Client: The target is a DNA-binding phage zinc finger domain-containing protein from Rhodobacterales.

Its sequence: MPDFTAHEHPVLAVACPTCRAKAGAWCRRPSGHVASDLHKTRRIEADRLFIEQHGELAAIIRAAPGWLIDPRGRARD

The starting 91-residue minibinder: SKAAKRARVFYFIANIIKQLMRHIKKGKLSLKKARQLASNIIEYMMENVKDDKKIMKMLKKLHKQVKKAKSVKQMMKSVKKMMKIANKVKQ

The two are predicted to dock like this:
């Protein structure tokens, strides 16, 4: 089970389905250069696994230039 | 058990607070986003310790402080207090 708090950004906890970057490593473009952002498929996979582990009220949120966990990110007050 | 569940929740909370502190130290998180996230973390803590009047009182006071934080230094001071409380409950 991934640890979404183990890395600087929670999305890094999962491997990328698009570029095959391992957990902890940033995404790469087909050219081999560092991608400008983490791939959408990776963000979707991270979000799905995160909700499975922590419930639907919590969210991985964008906090440019990175990502954070908000334990009430999907809560409606 | 219920005690074990609370310990797991507060272990997760402590790690979330560590991530927040890291972003604040790097100077890459806006004060507005830091206030919102700190407030949401405190609300989540309160939901999980409703039966502890001492901790609830501490969290309510801290909740007001994070909402009023006007600088990165004030925010970091408050977030350090959040960590202290989370570690106390985690035990």
């Amino acid at each position: 089970m991934p640890d979404f708090t183990a890395h600087e950004h929670p999305v890094l906890a999962v491997a990328c389905p698009t570029c095959r970057a391992k957990a902890g490593a940033w995404c790469r473009r087909p050219s081999g250069h560092v991608a400008s952002d983490l791939h959408k498929t990776r963000r979707i996979e991270a979000d799905r696994l995160f909700i499975e582990q922590h419930g639907e009220l919590a969210a991985i949120i964008r906090a440019a230039p990175g990502w954070l966990i908000d334990p009430r990110g999907r809560a409606r007050d | 058990s219920k005690a074990a569940k609370r310990a797991r929740v507060f272990y997760f909370i402590a790690n979330i607070i560590k991530q927040l502190m890291r972003h604040i130290k790097k100077g890459k998180l806006s004060l507005k986003k830091a206030r919102q996230l700190a407030s949401n973390i405190i609300e989540y803590m309160m939901e999980n310790v409703k039966d502890d009047k001492k901790i609830m009182k501490m969290l309510k006071k801290l909740h007001k402080q994070v909402k009023k934080a006007k600088s990165v230094k004030q925010m970091m001071k408050s977030v350090k207090k959040m960590m202290k409380i989370a570690n106390k409950v985690k035990q």

Where do they meet?

Consultant: Two binder helices and their connecting loop cover the target's strand residues L68, I69 and D70, loop residues P65, P71 and R72, helical F50 and H54, and the stretch around T5. Nothing here is assayed; structures and binding effects alike are a model's predictions.

Client: Binder R22 grazes target H7 and E8, H23 touches L68, and L37 touches L68 and D70. Does binding get worse or better with R22K+H23M+L37Y?

Consultant: Worse, the model suggests. No reliable pose emerges, so contacts cannot single out a cause.

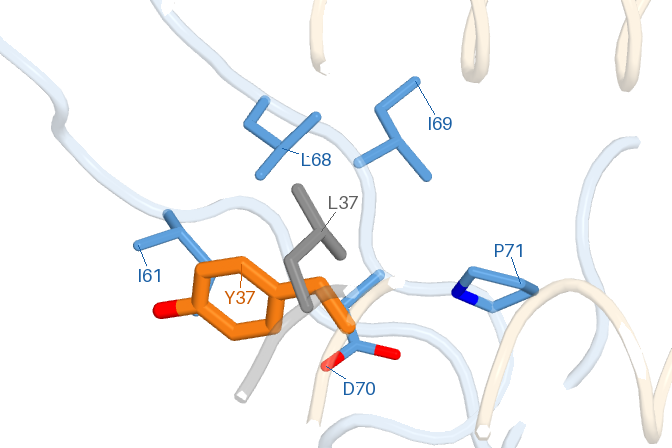
L37Y near target L68 and D70, with the old side chain gray, the new one orange and target residues blue. In every panel, a dashed line is a polar contact in that particular model; the text follows the consensus of the predictions, so the two can differ.

Client: Binder F12 rests against target F50, H54 and I69, and binder N40 hydrogen-bonds to D70. Does F12N+R22Y+N40Y enhance binding?

Consultant: No, it reduces predicted binding, and the placement is uncertain. Losing the bond to D70 may contribute.

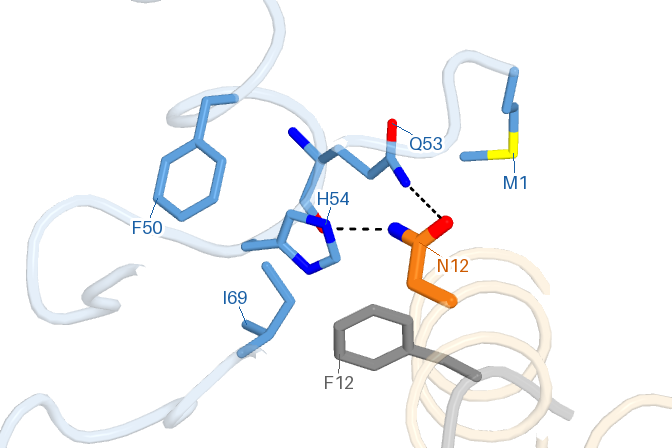
F12N beside target F50, H54 and I69.

Client: Binder V9, in the first helix, has no lasting target contact. Does V9A bind more tightly or more loosely than the running best?

Consultant: Neither; it is expected to bind about as well. Alanine also makes no lasting contact, and V9 stays.

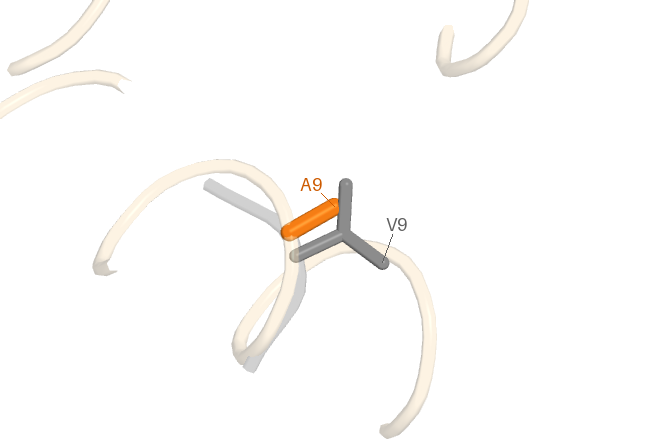
V9A, with no target residue close enough to draw.

Client: F12T+N40K+I41V changes binder F12 and N40 again, plus I41, which lies against target P71. Does it bind more tightly?

Consultant: No; predicted binding is weaker, with no dependable pose. Possibly the smaller side chains loosen the packing, or target R72 repels the lysine.

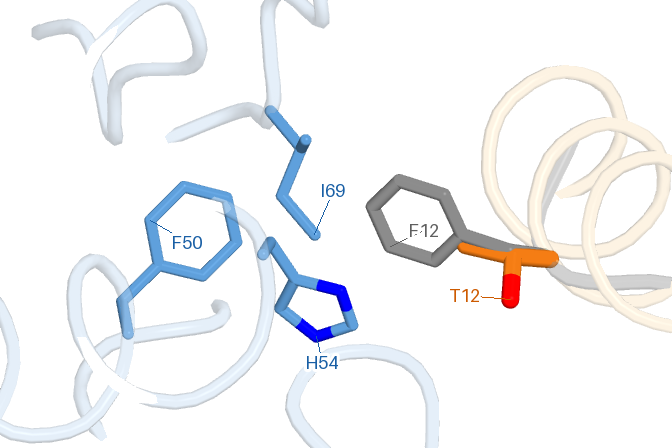
F12T overlaid on the earlier pose, near target F50, H54 and I69.

Client: Binder N15 hydrogen-bonds to target T5. Is binding worse or better with N15S+I41W, which also alters the P71 contact?

Consultant: Worse, by prediction, and the binder has no clear placement. Serine may fall short of T5, or tryptophan may crowd P71.

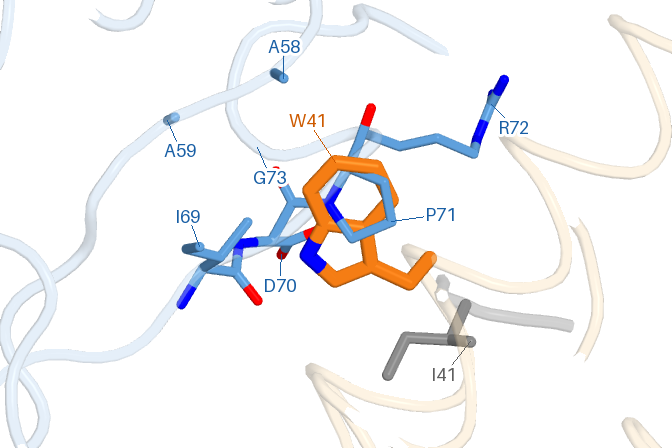
I41W overlaid on the earlier pose, near target D70, P71 and R72.

Client: Binder Q19 hydrogen-bonds to the target backbone at F4 and H7 and touches T5. Does Q19W enhance binding?

Consultant: No, modelled binding drops. The pose is unresolved, but tryptophan is plausibly too bulky here.

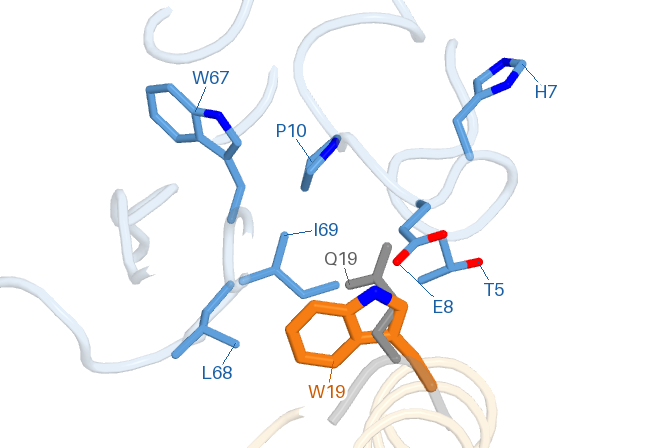
Q19W among target T5, H7, W67 and L68.

Client: Binder L37 touches target L68 and D70, and binder E47 forms a salt bridge with R72. Does L37Y+E47K bind more tightly or more loosely?

Consultant: More loosely, the model says, without settling on a pose. Both variants containing L37Y lose, hinting that tyrosine fits poorly, though neither isolates it.

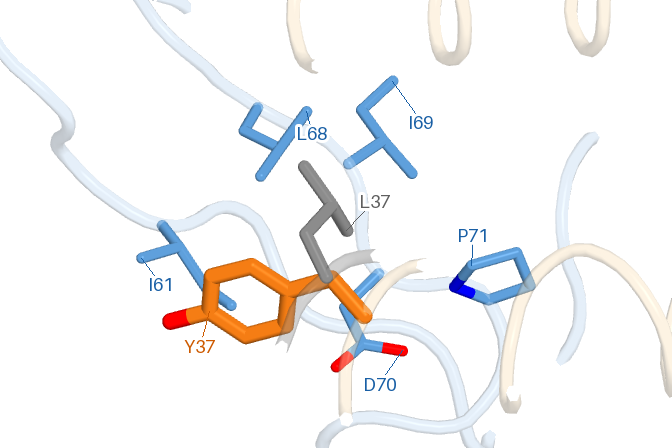
L37Y near target I61, L68 and D70.

Client: F12N+Y44F+E47K alters that salt bridge, the binder ring against target F50, H54 and I69, and binder Y44, which lies on P71 and R72. Does it bind more tightly?

Consultant: Yes, far more tightly by prediction, and it becomes the running best. N12 touches H54, F44 keeps both contacts, and K47 sits near the like-charged R72. Target T5 gains a hydrogen bond from binder Q19 and loses packing from N15. These contacts do not readily explain the gain, and no single substitution can take credit.

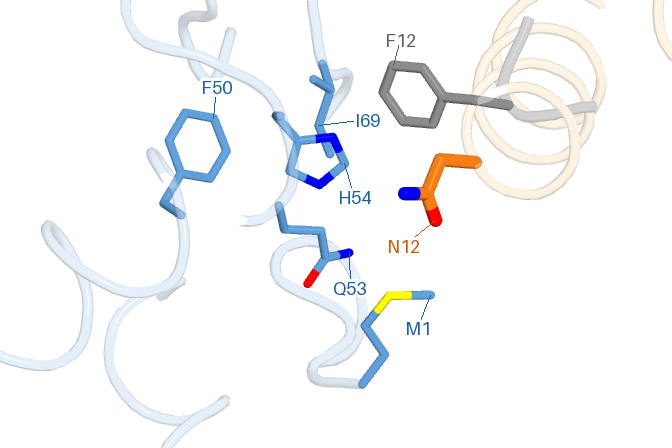
F12N near target M1, Q53 and H54.

Client: Binder Y11, I16 and H23 now touch target M1, I69 and L68, respectively. Is binding worse or better with Y11W+I16S+H23L?

Consultant: Far worse in the model, with no trustworthy pose. One suspect is serine, too small and polar to replace isoleucine's hydrophobic packing.

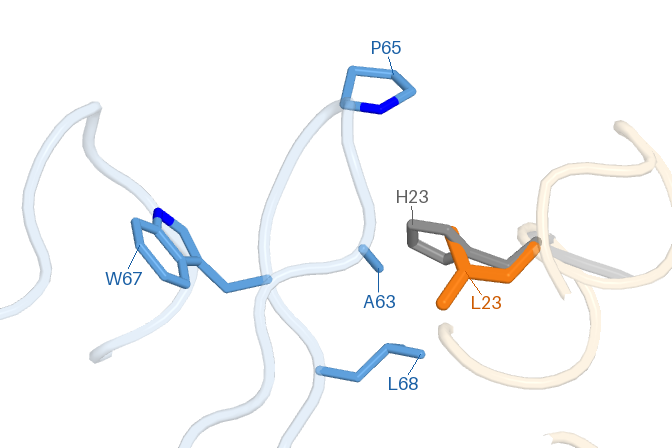
H23L overlaid on the earlier pose, near target A63, P65 and L68.

Client: Binder L29, in the loop, rests on target L68, and F44 covers P71 and R72. Does L29K+F44S enhance binding?

Consultant: No, it reduces computed binding. K29 only brushes target I61, R62 and L68, while S44 keeps P71 but loses R72. Both probably give up useful nonpolar packing.

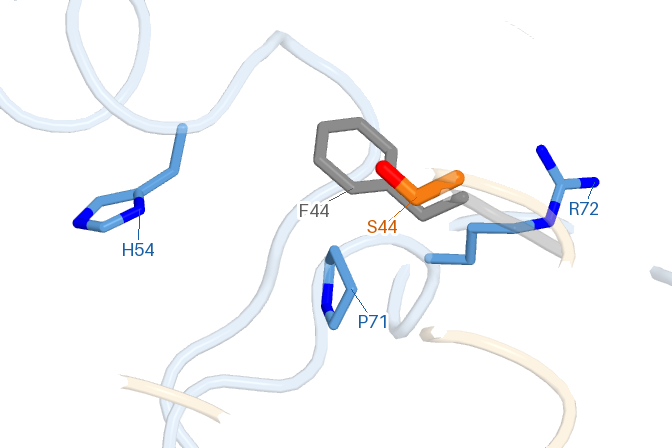
F44S beside target P71 and R72.

Client: Binder H23 touches target L68, and binder K28 touches P65. Does H23Y+K28W bind more tightly or more loosely than the running best?

Consultant: Much more tightly, as predicted, so both substitutions carry forward. Y23 hydrogen-bonds to the target backbone at A63, G66 and W67 and nestles against A63, P65 and L68. W28 lies on P65, while binder Q19 trades its T5 hydrogen bond for contact with L68. Tyrosine's hydroxyl may anchor the target loop, and aromatic rings often suit proline, but their contributions cannot be separated.

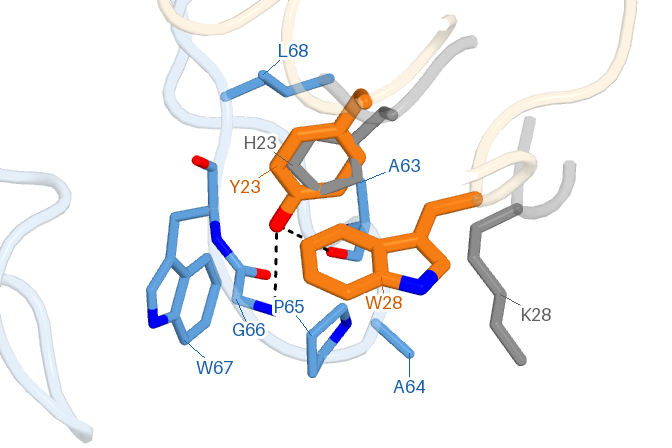
H23Y+K28W along target A63 through L68.

Client: Binder N12 now touches target M1 and H54 and hydrogen-bonds to the Q53 backbone, Y23 holds that loop, and N40 bonds to D70. Does N12Y+Y23Q+N40D bind more tightly?

Consultant: No; expected binding is far weaker, and the pose is doubtful. All three hydrogen-bonding side chains change, and target D70 may repel the aspartate.

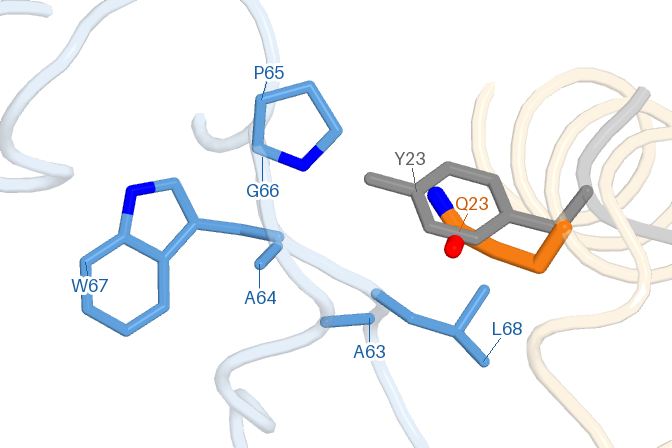
Y23Q near target A63, G66 and W67.

Client: Binder Q19 now just leans on target L68. Does binding get worse or better with Q19G?

Consultant: Better, the model indicates, making this the running best. G19 scarcely reaches L68, so no added contact explains it. Given the tryptophan result, less bulk may help the helix settle.

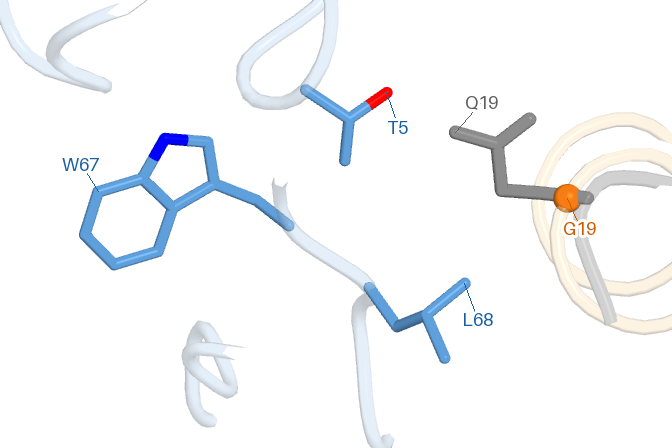
Q19G near target T5, W67 and L68.

Client: Binder G19 skims target L68, L29 rests on it, and E43 forms a salt bridge with R72. Does G19N+L29I+E43D enhance binding?

Consultant: No, predicted binding falls sharply. N19 grazes T5 and L68, I29 hardly reaches L68, and binder Y23 loses its bond to A63. D43 keeps the salt bridge and, like binder K47, gains packing against R72. A poorer fit around the target loop may outweigh that.

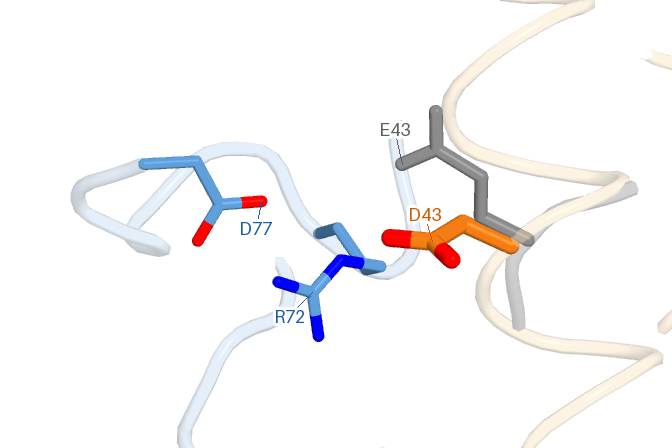
E43D near target R72 and D77.

Client: Binder Y23 bonds to the target loop's backbone, and F44 covers P71 and R72. Does Y23M+F44E bind more tightly or more loosely?

Consultant: Far more loosely, by prediction, with no secure placement. Methionine lacks the hydroxyl, and glutamate probably covers proline poorly, although its charge complements R72.

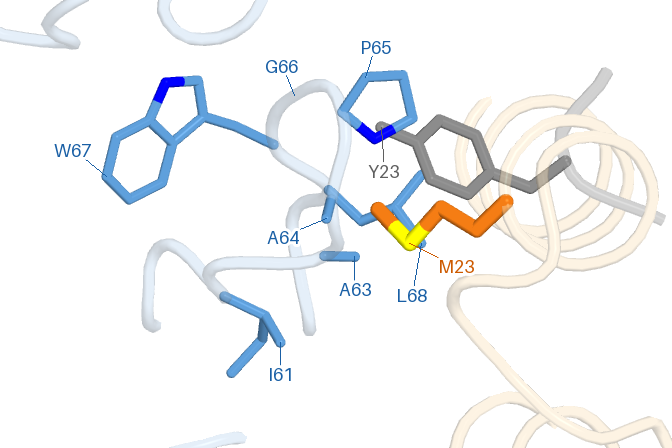
Y23M overlaid on the earlier pose, near target A63, G66 and W67.

Client: Binder I16 sits against target H54 and I69. Does I16V bind more tightly than the running best?

Consultant: No; modelled binding is much weaker. V16 keeps I69 but loses H54, suggesting that isoleucine's one extra carbon fills an important space.

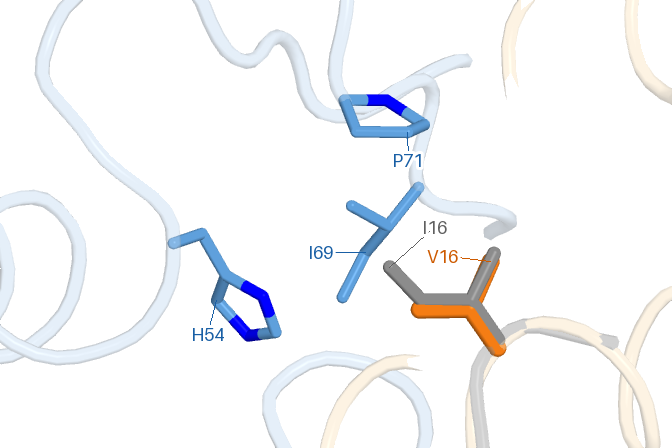
I16V beside target H54, I69 and P71.

Client: Which design is best overall?

Consultant: The one carrying F12N+Q19G+H23Y+K28W+Y44F+E47K. It is predicted to bind far better than the start, with a confidently modelled interface.

Its sequence: SKAAKRARVFYNIANIIKGLMRYIKKGWLSLKKARQLASNIIEFMMKNVKDDKKIMKMLKKLHKQVKKAKSVKQMMKSVKKMMKIANKVKQ

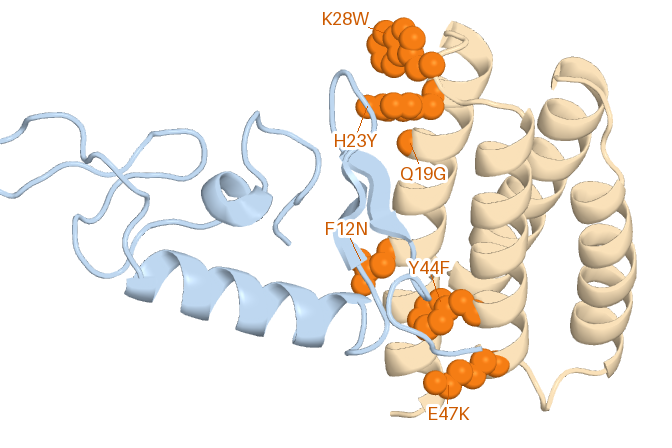
The final complex, with the target pale blue, the binder pale orange and side chains that differ from the start as orange spheres.

Client: What does this target want from a binder?

Consultant: The predictions favor aromatic residues at the target loop: binder Y23 bonding to the backbone and W28 against P65. On the first helix, they favor isoleucine at 16 against target H54 and I69, and glycine at 19, both supported by single substitutions. Binder N12 adds a hydrogen bond to Q53, while R8 and Y11 touch M1.

Elsewhere, the favored design puts nonpolar L29 and L37 on target L68, and I41 and F44 on P71. Binder N40 and E43 supply polar partners for target D70 and R72, whereas the salt bridge from position 47 appears dispensable.

The predictions argue most directly against shortening I16 or placing tryptophan at 19. Less certainly, since these come in combinations, they disfavor replacing Y23 or N40, tyrosine at 37, and charged or small polar residues at 29 and 44.